The binder covers a patch on the C-terminal nickel-binding domain of NikR, a bacterial transcription factor. The patch consists of a helix with several exposed glutamates, the largely hydrophobic strand that follows it, and some charged residues near the N-terminus.

Target sequence: MSKRVGFVGIIIEDRKKAAHAVNEILSEHAEIIVARVGLPYRERGCSVITLIVDATTDELGALTGRLGALDGVTVKSGLTKQSPS

The starting design is an antibody Fv: VH: QVQLVQSGAEVKKPGASVKVSCKASGYTFTDHRMNWVRQATGQGLEWMGWMLPYYSIPGYAQKFQGRVTMTRNTSISTAYMELSSLRSEDTAVYYCARLGPSPRKKNAEDKDVWGQGTTVTVSS VL: QSVLTQPPSVSAAPGQKVTISCSGSSSDDVINAVYWYQQLPGTAPKLLIYSNSKRASGIPDRFSGSKSGTSATLGITGLQTGDEADYYCGTIDLQGIIRRVFGGGTKLTVL

The predicted pose of the binder on its target:
């Protein structure tokens, strides 16, 4: 499987206190992360994180699976299409 | 096995530039970020930046922005770090390193790989 | 701009236990995943611990790592004279472009 450029959107509900767990997971997957931008959005009771990634489908799935297992964390992701992979 | 072999020691005058090479073997060079770390005599480790060999995209530590250039030649699996406008404070051992476990590599990927280091001496 | 603080030196006798601390800056009360490195004189650093507490391949279990809140700890039991080295903690700074951060280092003397 080849690497593809992509993005990950992460929304963390403030009251669930998951931000530390999210950041620890991100640091363990740093090899596929190129950049991170975060926005605490107190008015909506959440924080938003956007990642630029360079990953295989398997690597992205490992990251998003771990993040999505956390209570109060919503994850959406996408990779560019490649043909053939 | 996995190995990073660096170019030999350099002696430079202030104001010059130095370019250190790092040849990788035993793994797919373009699959892993290459880091550069330096260490002045009797001092700690100082991260300088990384480079993504597949794309030739670097990320530099702010301290070195504007003086450092990290490149590679994928056909010979070699990374390069060039530091310009040298001063005596740049005297150090310079390491290339593949840092930290990668989730992509099962079983063997819990190890760093470091080059042997390249001593750069800046003196008048 | 993360800073990792370590004591400059620690010492203990052969066979004893030592711990080495690593803490983040006062403005940041959480450190990310922590790595520990051993540097023997004249050599490149060697990874001991990754992801806070996981030993790298081939590292004996007398080396251990833990993390609690704003600090991390490397523990070494059954000290041997060959453990005399410099020890560094490291972490990942996640602000913007991903960056590596190293602590200032701790010199371990085995007396």
């Amino acid at each position: 499987m080849s690497k593809r450029v992509g993005f990950v959107g992460i929304i963390i509900e403030d009251r669930k206190k998951a931000a530390h767990a999210v950041n620890e997971i991100l640091s363990e997957h740093a090899e596929i992360i190129v950049a991170r931008v975060g926005l605490p959005y107190r008015e909506r009771g959440c924080s938003v994180i956007t990642l630029i990634v360079d990953a295989t489908t398997d690597e992205l799935g490992a990251l998003t699976g771990r993040l999505g297992a956390l209570d109060g964390v919503t994850v959406k992701s996408g990779l560019t299409k490649q043909s053939p992979s | 096995q996995v190995q990073l072999v660096q170019s030999g020691a350099e002696v430079k005058k202030p104001g010059a530039s130095v370019k250190v090479s790092c040849k990788a073997s035993g793994y797919t060079f373009t699959d892993h970020r290459m880091n550069w770390v330096r260490q002045a005599t009797g001092q700690g480790l100082e991260w300088m930046g990384w480079m993504l060999p597949y794309y030739s995209i670097p990320g530099y530590a702010q301290k070195f922005q504007g003086r450092v250039t990290m490149t590679r030649n994928t056909s010979i699996s070699t990374a390069y770090m060039e530091l310009s406008s040298l001063r005596s404070e740049d005297t150090a051992v310079y390491y290339c390193a593949r840092l930290g476990p990668s989730p992509r590599k099962k079983n063997a990927e819990d190890k760093d790989v470091w080059g042997q280091g390249t001593t750069v001496t800046v003196s008048s | 701009q993360s800073v990792l603080t370590q004591p400059p030196s620690v010492s203990a006798a052969p066979g004893q236990k030592v711990t080495i601390s690593c803490s983040g800056s006062s403005s940041d009360d959480v450190i990310n995943a922590v790595y520990w490195y051993q540097q023997l004189p004249g050599t490149a650093p060697k990874l001991l611990i990754y992801s806070n507490s996981k030993r790298a391949s081939g590292i004996p279990d007398r080396f251990s790592g833990s993390k609690s809140g704003t600090s991390a700890t490397l523990g070494i039991t059954g000290l041997q004279t060959g453990d005399e080295a410099d020890y560094y903690c490291g972490t990942i700074d996640l602000q913007g472009i991903i960056r590596r951060v190293f602590g200032g280092g701790t010199k371990l003397t085995v007396l």

All structures and effects described here come from computation, and none was measured in an experiment. Residues are numbered sequentially along each chain, without an antibody numbering scheme, and binder residues are labelled heavy or light.

In the starting model, the light chain lies along the target helix, and its CDR-L3 forms backbone hydrogen bonds with target V34 and R36. Heavy R33 reaches the target backbone between helix and strand, heavy Y55 meets target V5 and D54, and heavy R104 forms a salt bridge with target E59.

## Step 1: light A33L

Light A33L, in CDR-L1, is predicted to be neutral. The alanine makes a backbone hydrogen bond to target S27, whereas the leucine rests against S27 and E28 on the helix. Elsewhere, heavy Y55 loses its hydrogen bond to target D54, and heavy R104 loses its salt bridge with target E59. The new packing and these polar losses may cancel out. The starting design remains the best so far.

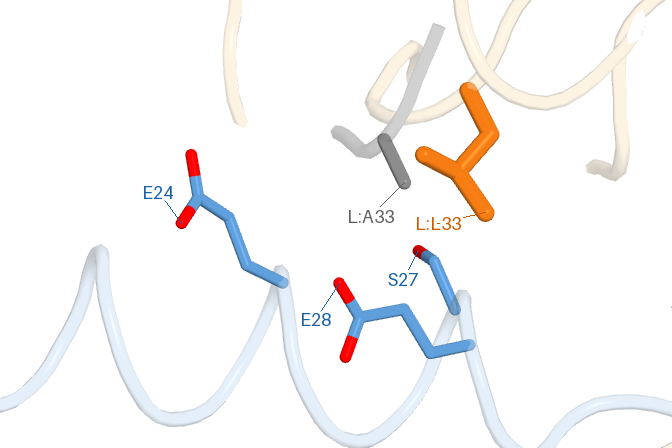
Light A33L beside target E24, S27 and E28, with the old side chain in gray, the new one in orange and target residues in blue. In every panel, a dashed line is a polar contact in that particular model; the text counts only contacts that most of the models share.

## Step 2: heavy Y55S

With heavy Y55S, in CDR-H2, predicted binding is stronger. The tyrosine lies against target V5 and D54 and hydrogen bonds to D54. Serine keeps that bond with a much smaller side chain.

Removing the ring seems to let its neighbors settle closer: heavy L52 now meets target D54, heavy Y54 meets target S2, and heavy R33 leans on target E31. This apparently outweighs the loss of light chain contacts with target S27 and E28. The substitution is carried forward.

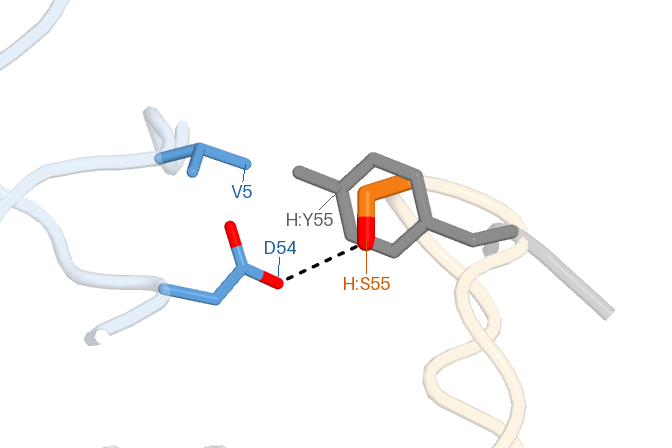
Heavy Y55S with target V5 and D54.

## Step 3: light A33L

Light A33L, now made on the design carrying heavy S55, is computed to be favorable. In this background the alanine only grazes target S27, having lost its hydrogen bond in step 2. Leucine reaches across to target S27 and E28, and light N32 gains contact with target N23.

Unlike in step 1, the extra packing costs no polar contacts, which probably explains the difference. A substitution that is neutral in one background can be worth revisiting in another. This one joins the best design so far.

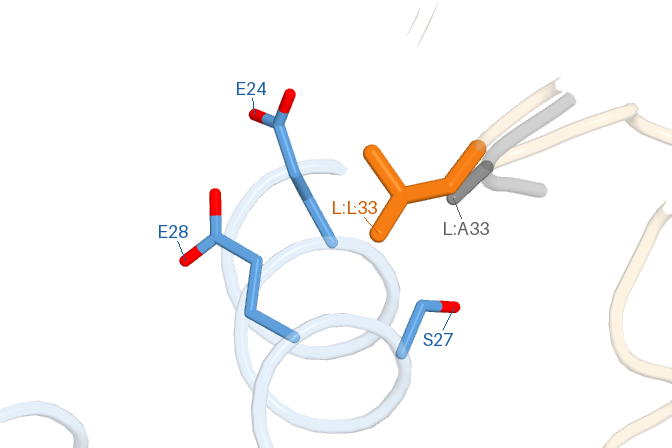
Light A33L with target E24, S27 and E28.

## Step 4: heavy R33H

Predicted binding is much weaker with heavy R33H, in CDR-H1. The arginine hydrogen bonds to the backbone of target A30, E31 and I33, where the helix ends. Histidine keeps the interactions with E31 but misses A30 and I33.

The C-terminal end of a helix exposes carbonyl oxygens, which suit a long, positively charged side chain with several hydrogen bond donors. Histidine is likely too short to span them, and it is usually uncharged. The arginine stays.

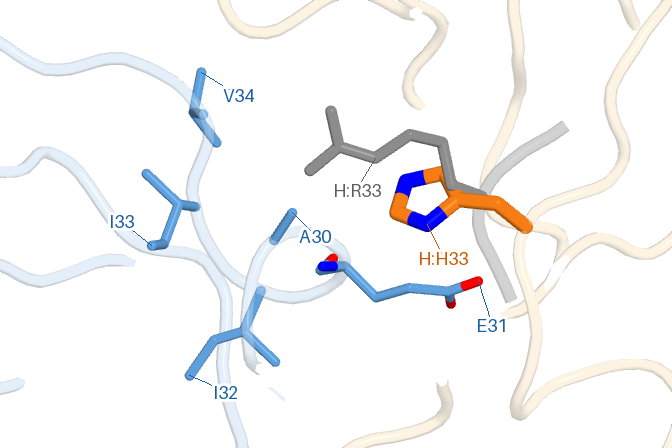
Heavy R33H and the target stretch from A30 to V34.

## Step 5: heavy L52F

Heavy L52F, in CDR-H2, is predicted to be deleterious. Leucine touches target D54, while phenylalanine extends to E31, I32 and V34 as well. The broader contact does not explain the result. One possibility is that the rigid ring crowds this area or shields polar groups from water without giving them a partner. Leucine is retained.

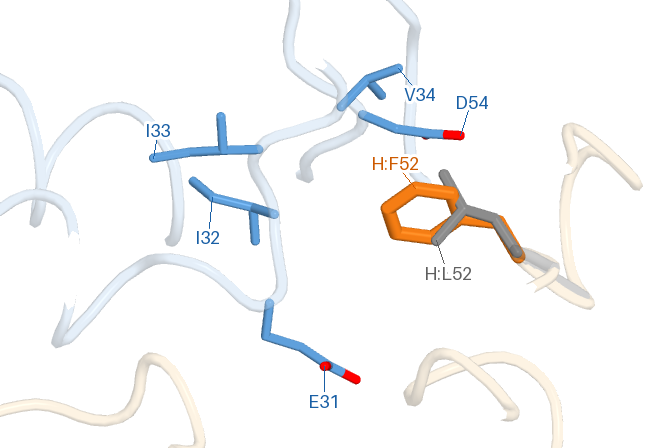
Heavy L52F among target E31, I32, I33, V34 and D54.

## Step 6: heavy P101L

In CDR-H3, heavy P101L leaves predicted binding about the same. Proline sits against target E28, and the leucine finds no lasting contact with the target. Heavy P103 takes up contact with target E28 instead, so the loop may simply exchange one modest interaction for another. The substitution is not kept.

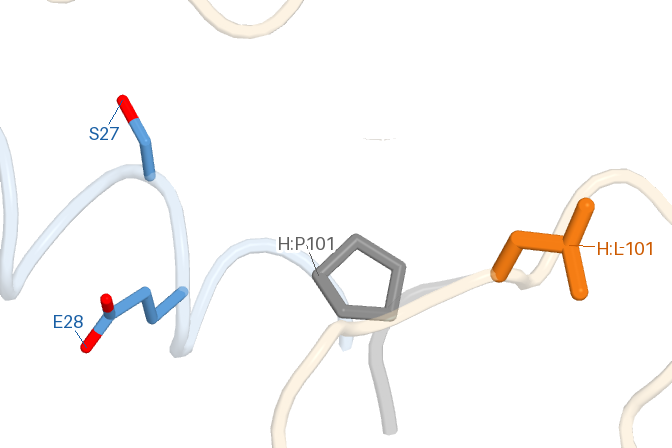
Heavy P101L near target S27 and E28.

## Step 7: heavy W50L

Heavy W50L, in CDR-H2, is computed to be strongly unfavorable. The tryptophan covers target V34, a hydrophobic side chain on the strand, and leucine makes no consistent target contact.

Light I98 picks up contact with target V34 and light L94 with target S27, while light N32 lets go of target N23. These shifts do not compensate, which suggests that the position needs the reach and broad face of the indole ring. Tryptophan remains.

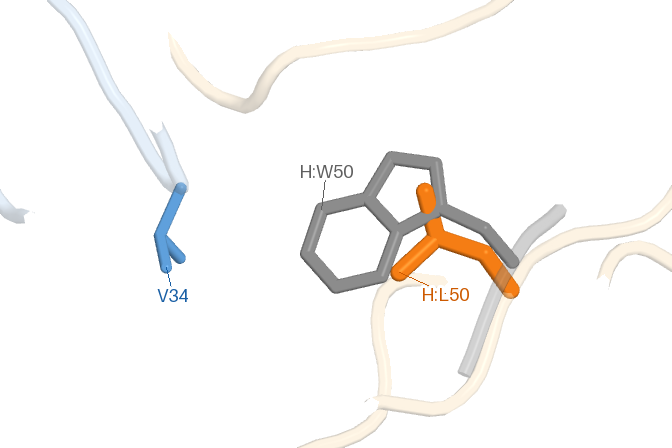
Heavy W50L with target V34.

## Step 8: heavy S55R

After heavy S55R, predicted binding is weaker. Serine's hydrogen bond to target D54 gives way to a salt bridge, and the arginine also touches target V5 and bonds to the backbone of target K3. However, heavy L52 loses its contact with target D54.

That contact is also absent with tyrosine at heavy position 55. Both large residues may hold the rest of CDR-H2 away from the target, despite good interactions of their own. The best design so far keeps serine.

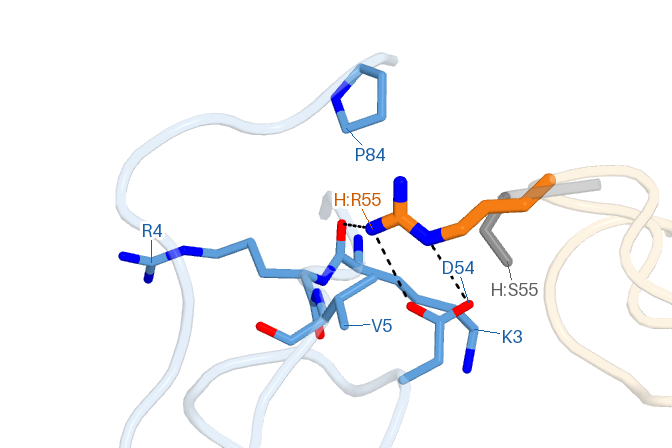
Heavy S55R with target K3, R4, V5, D54 and P84.

## Step 9: heavy K111M

Heavy K111M, in CDR-H3, is predicted to be highly deleterious. Neither lysine nor methionine has a persistent target contact, so the effect appears indirect. Heavy R33 loses its hydrogen bond to target A30 and part of its hold on target E31. New contacts of heavy L99 with target E31 and light I98 with target V34 do not make up for this.

The lysine may support the loop arrangement that positions heavy R33, consistent with the sensitivity seen in step 4. It is left in place.

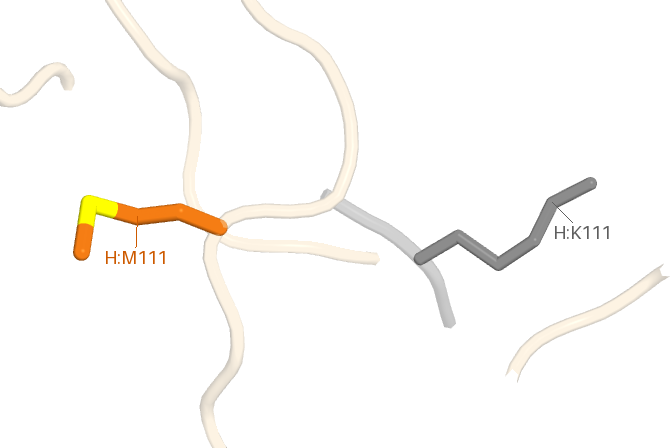
Heavy K111M, with the old binder overlaid on the new pose and no target residue close enough to draw.

## Step 10: light L94I

The CDR-L3 substitution light L94I is computed to be unfavorable. Leucine only brushes target N23, L26, S27 and R36, whereas isoleucine sits more firmly against N23, L26 and R36, so the contacts offer no clear explanation. Isoleucine branches next to the backbone, which might strain the loop that pairs with the target strand. The substitution is dropped.

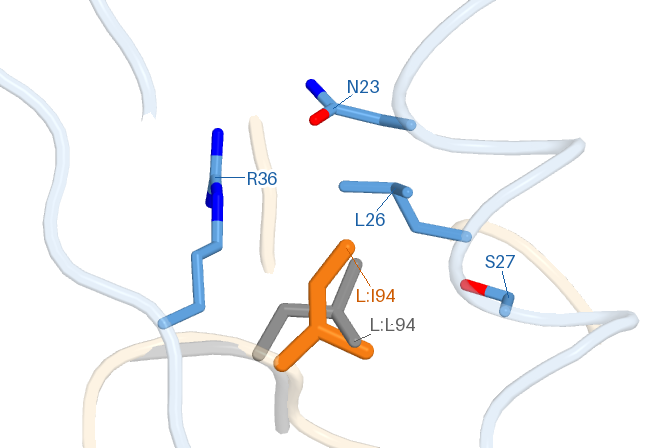
Light L94I with target N23, L26, S27 and R36.

## Step 11: light G96D

Light G96D, also in CDR-L3, weakens predicted binding. Both residues form the same backbone hydrogen bond with target R36, and the aspartate gains no salt bridge to that arginine. Elsewhere, heavy P103 gains contact with target E28, which does not account for a loss.

Glycine may allow a backbone shape that aspartate adopts less easily, or the added charge may be costly without a partner. Glycine stays.

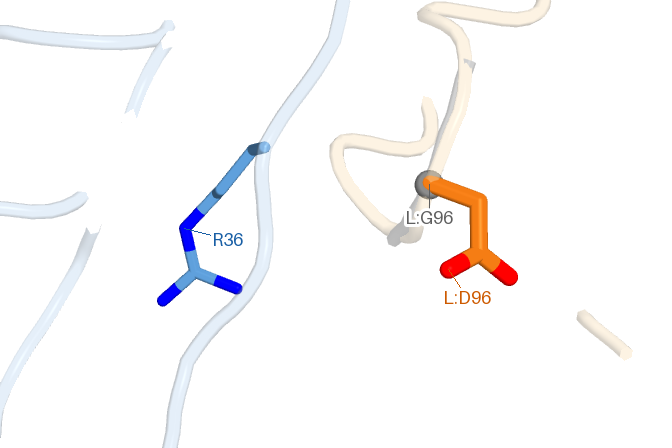
Light G96D beside target R36.

## Step 12: light L94V

With light L94V, predicted binding is far weaker. Valine contacts target L26 and S27, in place of leucine's loose spread over N23, L26, S27 and R36.

Both beta-branched replacements thus fare worse than leucine, pointing to a preference in shape that hydrophobicity alone does not satisfy. Valine's shorter reach may add to the penalty. Leucine is again retained.

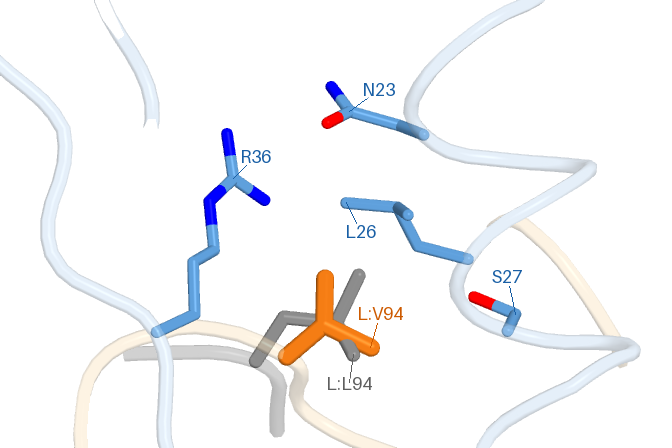
Light L94V with target N23, L26, S27 and R36.

## Step 13: heavy I57F

Heavy I57F, in CDR-H2, is predicted to be beneficial. Isoleucine makes only marginal contact with target V5. Phenylalanine instead lies against target V34, the residue that heavy W50 also covers.

Fuller burial of this hydrophobic spot is the likely gain. Heavy S55 loses its hydrogen bond to target D54, which suggests that the serine matters more for its small size than for that bond. The substitution becomes part of the best design so far.

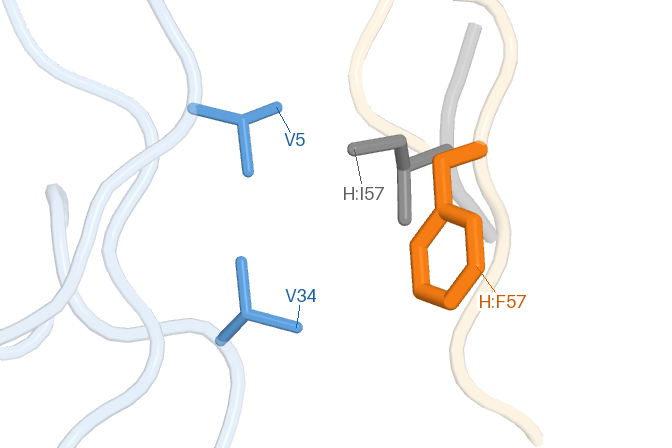
Heavy I57F with target V5 and V34.

## Step 14: heavy R104L

Heavy R104L, in CDR-H3, is computed to make little difference. The arginine forms a salt bridge with target E59 but also sits near the positive charge of target K3. Leucine removes both the attraction and the repulsion, and rests against target D58 and E59. These changes plausibly balance, and the arginine is kept.

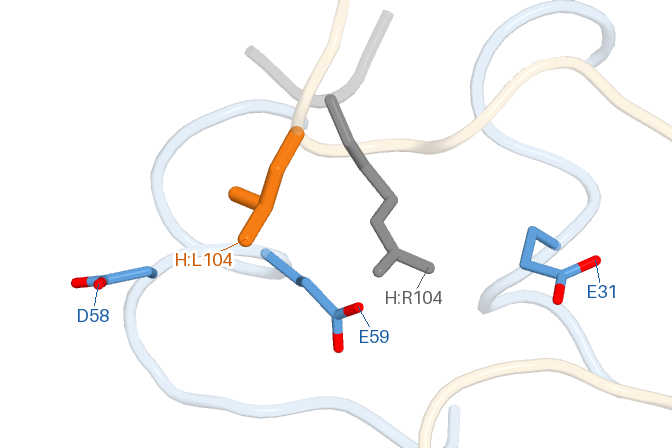
Heavy R104L with target E31, D58 and E59.

## Step 15: heavy P101I

Heavy P101I is predicted to be neutral. Proline and isoleucine both just skim target E28. Together with step 6, this suggests that a larger aliphatic side chain finds little to gain at this CDR-H3 position. Proline remains.

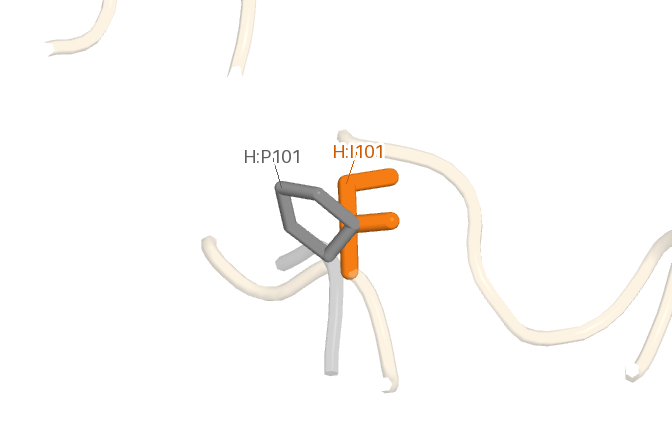
Heavy P101I, with no target residue near enough to be drawn.

## The resulting design

The best design overall is heavy Y55S + heavy I57F + light A33L, and its predicted binding is much stronger than that of the starting design. The interface is modelled with confidence, although real binding is untested.

Final sequence: VH: QVQLVQSGAEVKKPGASVKVSCKASGYTFTDHRMNWVRQATGQGLEWMGWMLPYSSFPGYAQKFQGRVTMTRNTSISTAYMELSSLRSEDTAVYYCARLGPSPRKKNAEDKDVWGQGTTVTVSS VL: QSVLTQPPSVSAAPGQKVTISCSGSSSDDVINLVYWYQQLPGTAPKLLIYSNSKRASGIPDRFSGSKSGTSATLGITGLQTGDEADYYCGTIDLQGIIRRVFGGGTKLTVL

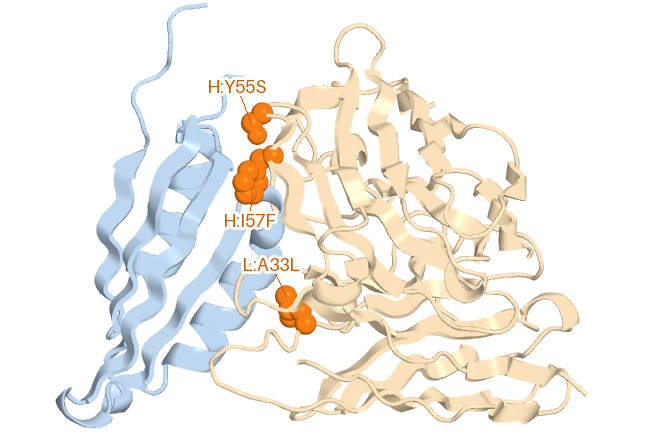
The whole final complex, with the target in pale blue, the binder in pale orange and the side chains that differ from the start as orange spheres.

## What this target wants from a binder

The predictions favor a binder that satisfies the target's exposed backbone and covers the hydrophobic strand. Arginine at heavy 33 bonds to the backbone of target A30, E31 and I33, and large aromatics at heavy 50 and 57 cover target V34. Light G96 and light I98 pair with the backbone of target R36 and V34. Along the helix, leucine is preferred at light 94 and, with heavy S55 present, at light 33.

The predictions argue against shortening heavy R33 or heavy W50, placing a bulky residue at heavy 55 or phenylalanine at heavy 52, and using beta-branched residues at light 94 or aspartate at light 96. They also favor keeping heavy K111, even though it makes no lasting target contact. Heavy 101 and 104 tolerate the aliphatic replacements tried, without benefit. Added contacts, even a salt bridge, do not reliably strengthen predicted binding here, so judge each substitution by what happens to its neighbors as well.